The surface this nanobody covers on bacterial ribosome-binding factor A runs from the end of a helix, through a loop, to an exposed strand edge, mixing charged and hydrophobic side chains.

Target: MKRQRLDKIDRLIQRELARIVREDLKDPRLGFVTITRVETTADLNYAKVHVGCIGDRHQAKQSLLALESAKRFLRGELGEAVDLRHTPELQFVEDRSAEKAIAVTHLIDEVVKERPGE

Starting nanobody: EVQLVESGGGLVQAGGFLRLSCELRGSTLGNKPMAWFRQAPGKEREFVAGMSYQAAYTEFVKGRFTISRDNAKSTVYLQMSSLKPEDTAIYFCARSDGHVGFTGPEYFDYWGRGTQVTVSS

Computed backbone of the complex, before any changes:
Amino acid sequence: MKRQRLDKIDRLIQRELARIVREDLKDPRLGFVTITRVETTADLNYAKVHVGCIGDRHQAKQSLLALESAKRFLRGELGEAVDLRHTPELQFVEDRSAEKAIAVTHLIDEVVKERPGE
Amino acid sequence: EVQLVESGGGLVQAGGFLRLSCELRGSTLGNKPMAWFRQAPGKEREFVAGMSYQAAYTEFVKGRFTISRDNAKSTVYLQMSSLKPEDTAIYFCARSDGHVGFTGPEYFDYWGRGTQVTVSS
């Protein structure tokens, strides 16, 4: 698959997955997070999801465990939200520079508009 | 209508203390994400502290600021101690309709108008 199409897929997955996690997960282990980057393989089999976590190392570990335990649910919801021929399996990894990743998040969110007062 | 009203800002000397308040009107606090952001002149709005099921703090304020809530008054507080000139900013209260806190400002649905905190050296 061409690089430009993969970049579009990565941005789509990031946007939809952030929405799904924000709206549909209710897990007290999940602290304040951000999805900083998604890297999807060219065959669409896997998507590596980079997650920035606010808090100490224990809180960060708990956030990642919460995401990992919801992996199948999140993949299912992602498959309903995106029109891809194959929905990749999700692999969550910590982005240890997440507090400084605001610029990356801004670039990735360029096509997504905020909804005021919703 | 959901509204957020900040108060408690002001001018304080370095090393000083302030307590910011954020009153939520039109809803109950619950466990939905509430957060404090700040914006210094010429800079982007940045996450300071948040509360949902638990409190979380950005590294720059850890140990100096404490977020808390009073469910009876529908109010979230930011207790600021050991204030530094670098803490000078407009502080905004924010609330998400989601269940999980995200640190980007784009993930918050309601915002207060902000309260100015100025820390003189």

Numbering is sequential along each chain, not by antibody convention. Every structure and outcome here reflects a computed picture of the interface rather than an experiment. Each round makes substitutions in the baseline, the best binder so far.

What happens with Y53->G in CDR2 and T103->L in CDR3?

Result: The predicted effect is negative. Glycine gives up the tyrosine's contact with target P28. Leucine touches more of the target strand but loses the backbone hydrogen bond to its V33. Either loss could matter.

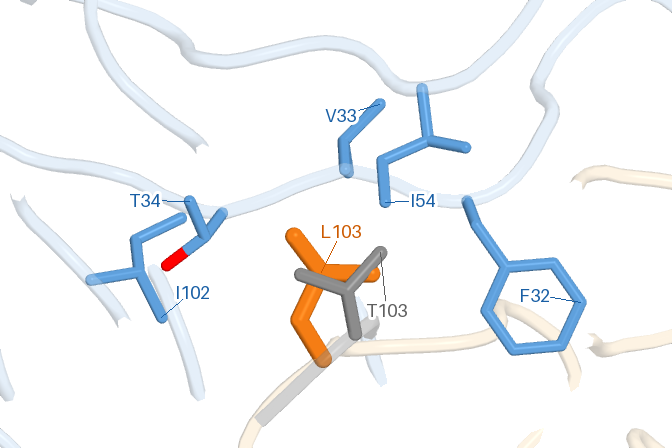
T103->L near target F32, V33 and I54, with the old side chain gray, the new orange and the target blue. Dashes in these pictures mark polar contacts in a single prediction; the text follows the consensus of the predictions, so the two can differ.

How about Q54->L in CDR2 with Y107->F in CDR3?

Result: This is predicted to impair binding. Leucine rests against target R29 but cannot make glutamine's hydrogen bonds to target P28 and Q59. Phenylalanine keeps target R22 while losing A18, and the binder shifts.

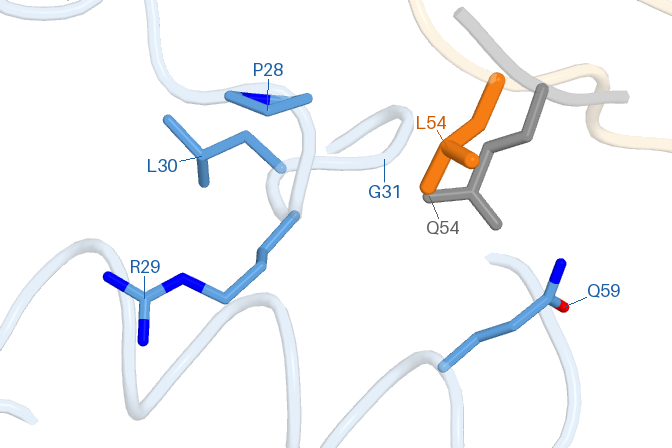
Q54->L beside target P28, R29 and Q59.

What do A56->S in CDR2 and T103->V do?

Result: The predicted effect is positive, and both enter the baseline. Serine keeps alanine's contacts with target F32 and I54. Valine retains the backbone bond to target V33 and adds packing there, while binder F108 reaches target F32. Trading threonine's hydroxyl for a methyl plausibly suits this hydrophobic patch, though either substitution may contribute.

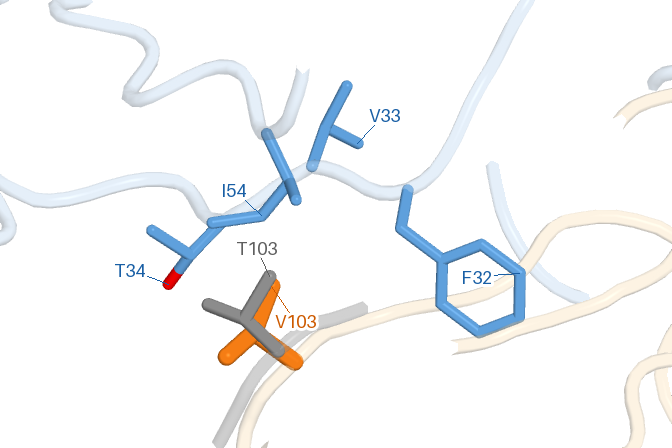
T103->V among target F32, V33, T34 and I54.

Within CDR3, what follows from V100->D and F102->Y?

Result: They are computed to be strongly unfavorable, and the binder cannot be placed reliably. Previously, valine nestled against target V21, L25 and L30, and phenylalanine bridged helix and strand. Burying a charge and a hydroxyl there is probably costly.

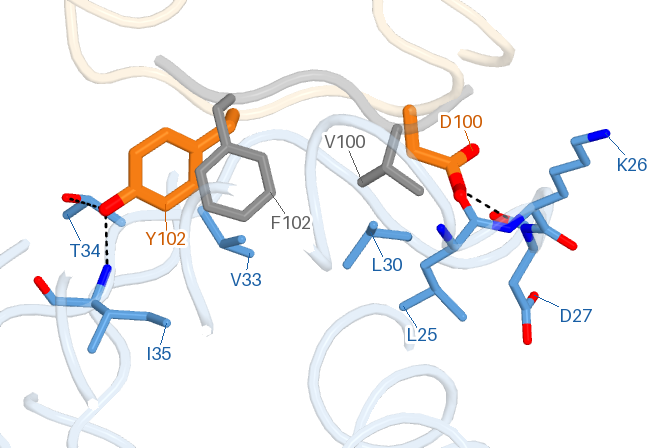
V100->D and F102->Y near target L25, L30 and V33.

Where do S56->G and, in CDR3, G98->P lead?

Result: The pair is predicted to impair binding. Position 56 loses most of its contact with target F32 and I54. Proline gains packing against target R22 and E23, but the binder moves and its H99 loses a backbone bond to R22, perhaps because proline constrains the loop.

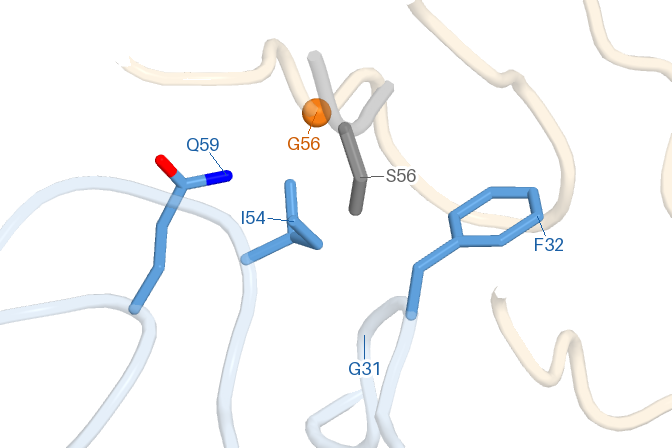
S56->G beside target F32 and I54.

What about M34->V in CDR1 with S52->R in CDR2?

Result: The predicted effect is negative. Position 34 only grazes target F32 either way, as serine 52 did. Arginine bonds to the target backbone at K26, D27 and L30, but binder Q54 loses its hydrogen bonds, possibly a poor exchange.

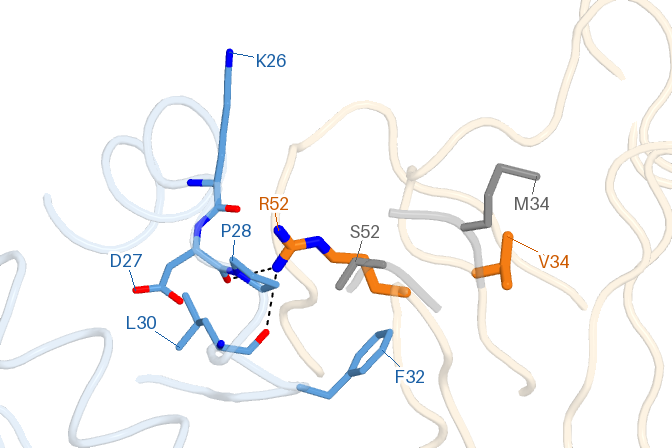
S52->R and M34->V with target K26, D27, L30 and F32.

How do the larger side chains of Q54->Y and V103->L fare?

Result: The predicted effect is about neutral, so the baseline stays. Tyrosine bonds to the target backbone at R29 and G31 instead of P28 and R29. Leucine adds target T34 and this time keeps the V33 bond. Binder F47 loses target I54 and binder A55 loses target Q59, which may offset any gain.

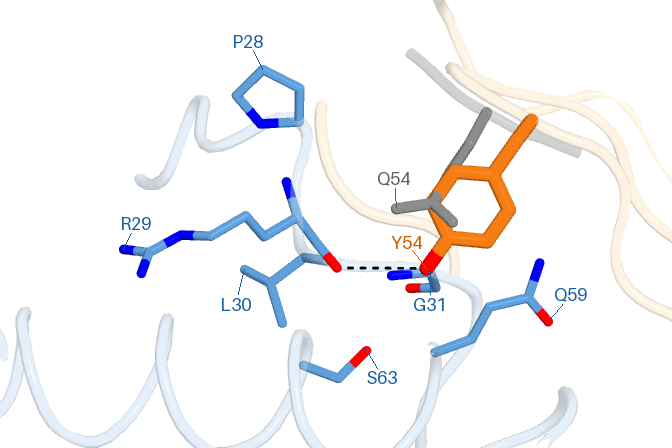
Q54->Y near target R29, G31 and Q59.

What comes of S56->T with F108->V in CDR3?

Result: They are predicted to impair binding severely. Threonine keeps serine's contacts, while valine loses the ring's contact with target F32. That hardly explains so large a drop; an aromatic residue at 108 may also support the loop's shape.

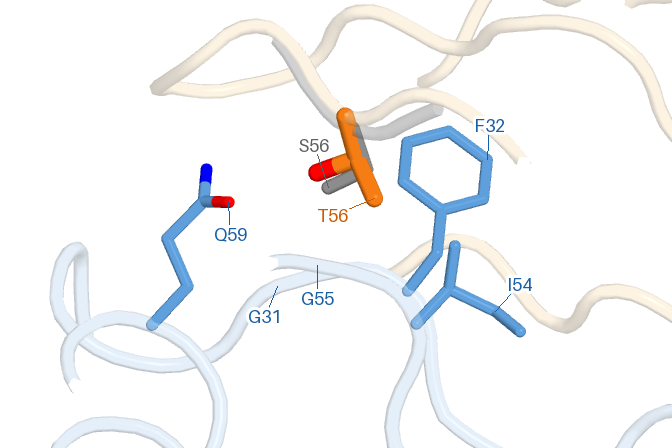
S56->T beside target F32 and I54.

And Y57->P in CDR2 with G101->L in CDR3?

Result: The predicted effect is strongly negative, with no dependable placement of the binder. Tyrosine only brushed target I54 and G55, whereas glycine paired with the backbone of target V33. Leucine may crowd that pairing, or proline may distort CDR2.

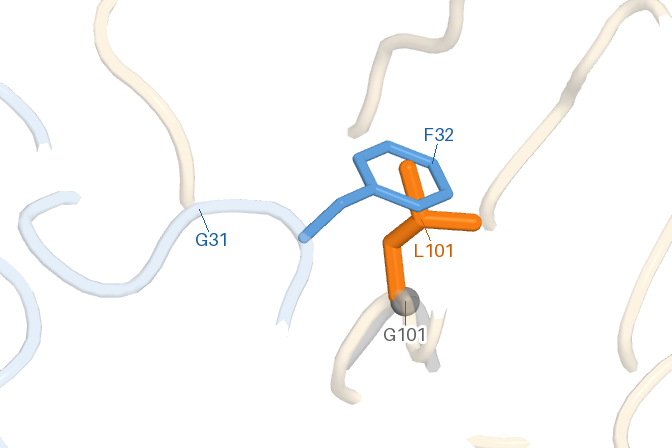
G101->L laid onto the earlier pose, near target G31 and F32.

What if Q54->N accompanies the reversal S56->A?

Result: This is computed to be unfavorable. Asparagine, one methylene shorter, loses the hydrogen bonds to target P28, R29 and Q59, perhaps for lack of reach. Alanine packs as serine did, but the binder shifts and its F108 leaves target F32.

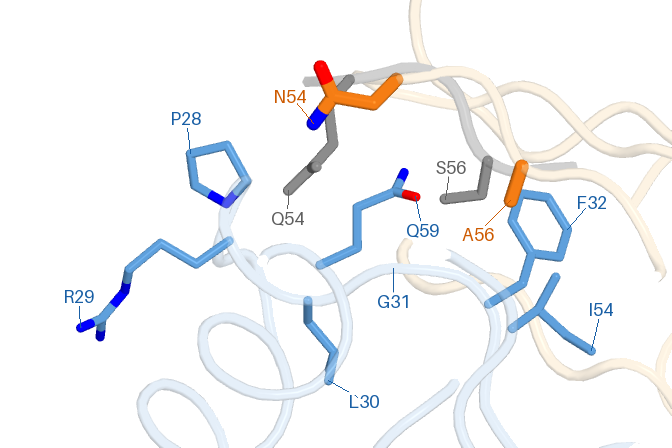
Q54->N and S56->A with target P28, R29, F32 and Q59.

How does CDR3 take V100->A and F108->Y?

Result: The pair is predicted to improve binding and joins the baseline. Alanine keeps target V21 and the backbone bond to R22 but gives up L25 and L30. Tyrosine only skims target F32, which binder S52 now contacts. These contacts do not readily explain the gain.

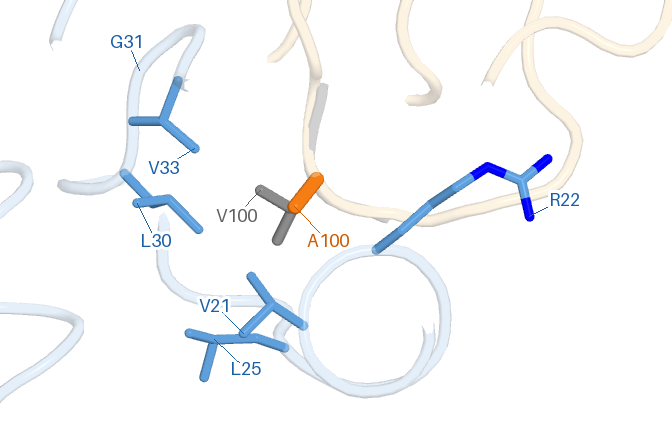
V100->A among target V21, R22, L25 and L30.

In the same loop, what do G98->S and D109->M bring?

Result: They are computed to be highly unfavorable. Serine makes fuller contact with target R22 than glycine did, but methionine removes the salt bridge to that arginine, and binder S96 loses its hydrogen bond to it. Stripping R22 of polar partners is a likely cause.

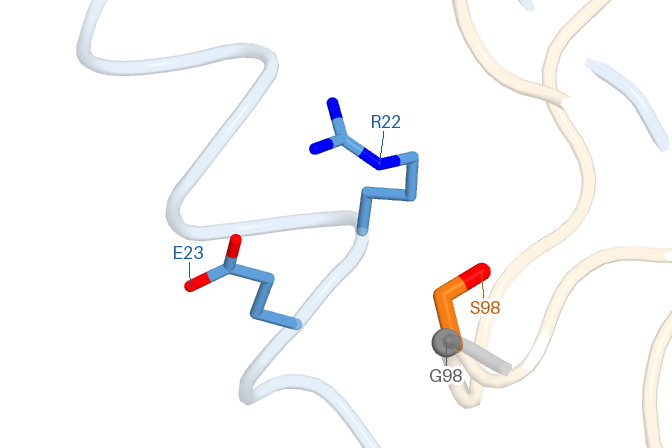
G98->S beside target R22 and E23.

What about S96->T and G101->R, also in CDR3?

Result: The predicted effect is sharply negative. Threonine loses serine's bond to target R22. Arginine keeps the pairing with target V33 and adds bonds to the D27 and L30 backbone, but the binder shifts and its Q54 lets go of target P28 and R29. The long side chain may be displacing CDR2.

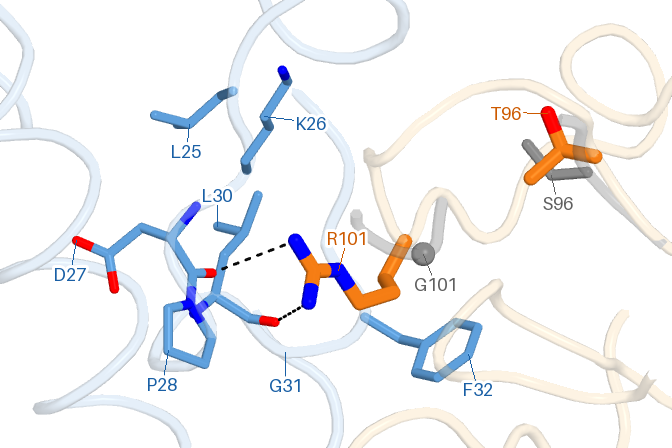
G101->R and S96->T near target D27, L30 and F32, with the old binder laid onto the new pose.

What happens with G50->R in CDR2 and E106->D in CDR3?

Result: This is predicted to impair binding greatly, leaving the binder's position uncertain. Glutamate had no consistent target contact, while glycine lay at the edge of target F32, where arginine may not fit.

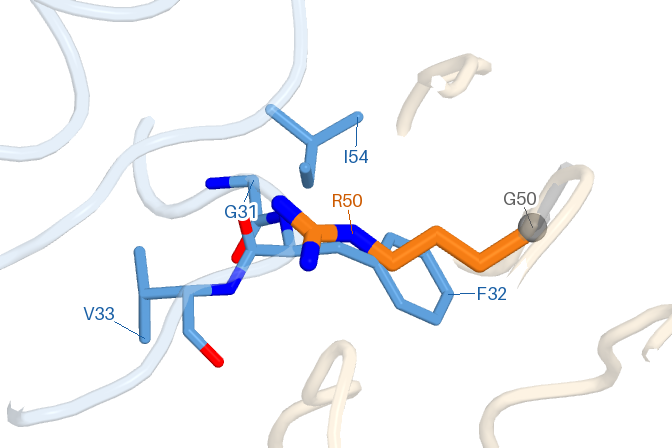
G50->R laid onto the earlier pose, near target F32 and I54.

How do S52->Q and Y107->H fare together?

Result: They are computed to be favorable, and both are carried forward. Glutamine still lies against target F32, and histidine keeps the packing and backbone bond with target R22 while losing A18. As the binder shifts, its Q54 releases target R29 and Q59 and its S56 leaves F32, so the contacts leave the improvement unexplained.

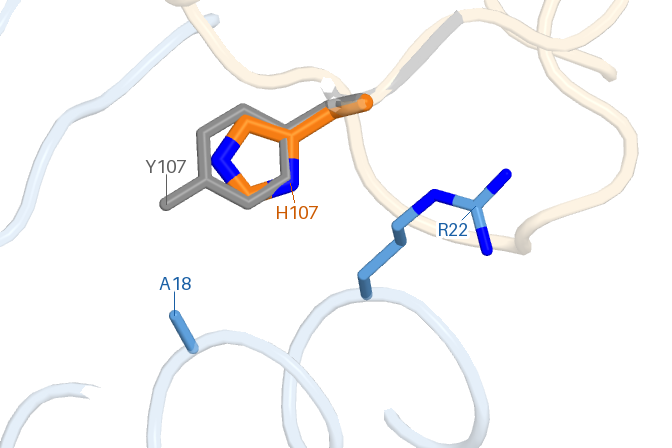
Y107->H beside target A18 and R22, with the old binder laid onto the new pose.

Farther along CDR2, what follows from T58->G and E59->D?

Result: The predicted effect is negative. Position 58 remains marginal to target I54, but the binder moves and aspartate sits close to target E99. Repulsion between the acids may outweigh the contact binder S56 regains with target F32.

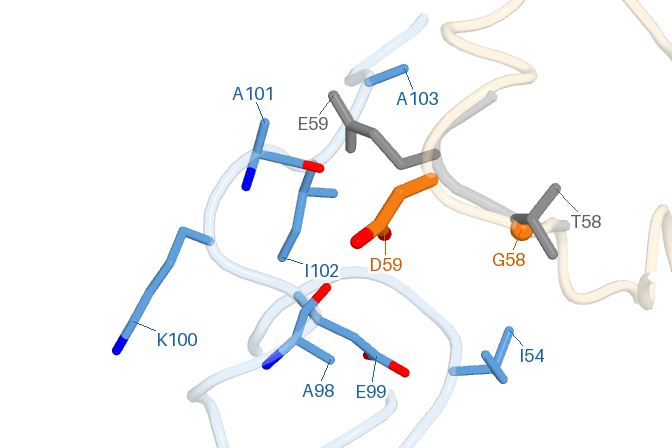
E59->D and T58->G near target I54 and E99.

What do M51->W and Q54->R do in that loop?

Result: Predicted binding is essentially unchanged, and the baseline stands. Tryptophan, like methionine, scarcely reaches target F32. Arginine keeps the bond to target P28 and adds one to Q59, but the binder shifts and its A55 loses its own bond to Q59, perhaps an even trade.

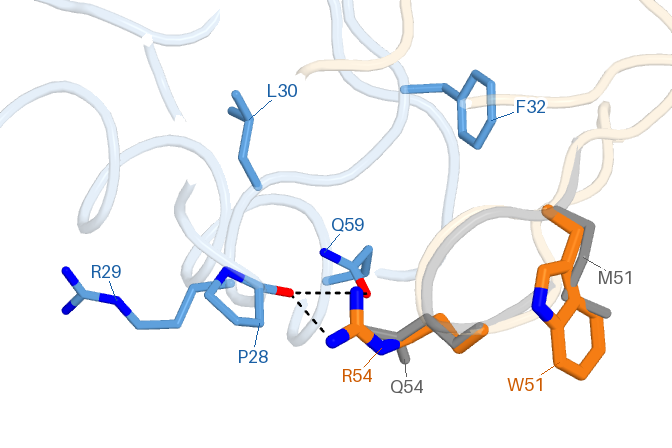
Q54->R and M51->W near target P28, F32 and Q59, with the old binder laid onto the new pose.

The best design overall carries S52->Q, A56->S, V100->A, T103->V, Y107->H and F108->Y. Its interface is modelled with confidence, and together these substitutions are predicted to improve binding greatly over the start.

Final nanobody: EVQLVESGGGLVQAGGFLRLSCELRGSTLGNKPMAWFRQAPGKEREFVAGMQYQASYTEFVKGRFTISRDNAKSTVYLQMSSLKPEDTAIYFCARSDGHAGFVGPEHYDYWGRGTQVTVSS

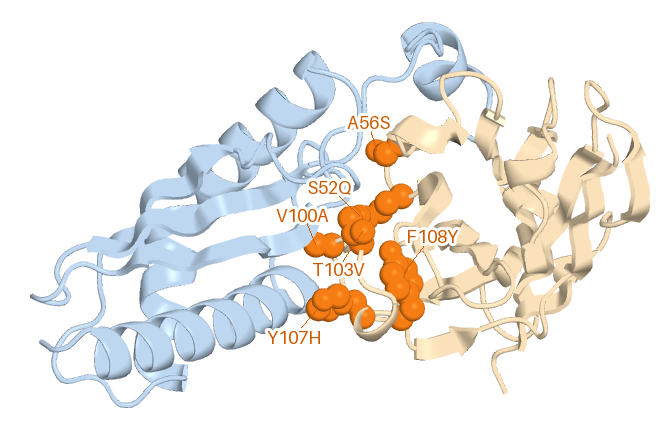
The final complex, with the target pale blue, the binder pale orange and the side chains that differ from the start as orange spheres.

So what does this target want? The predictions favor a CDR3 whose backbone bonds to target R22 through positions 99, 100 and 107, and to target V33 through 101 and 103. The favored binder side chains are small and nonpolar at 100, glycine at 101, phenylalanine at 102, valine at 103 and aromatic at 108, with S96 and acidic D109 as partners for target R22. Binder P33, F47, Q52 and S56 cover the target's F32 and I54 patch, while binder Y53 and a long hydrogen bond donor at 54 engage the loop around target P28.

The predictions disfavor burying polar groups between helix and strand, removing the salt bridge, placing bulk at binder 50 or 101, and bringing an acid close to target E99. Because the substitutions come in pairs, these preferences remain inferences, and extra contacts alone do not ensure better predicted binding.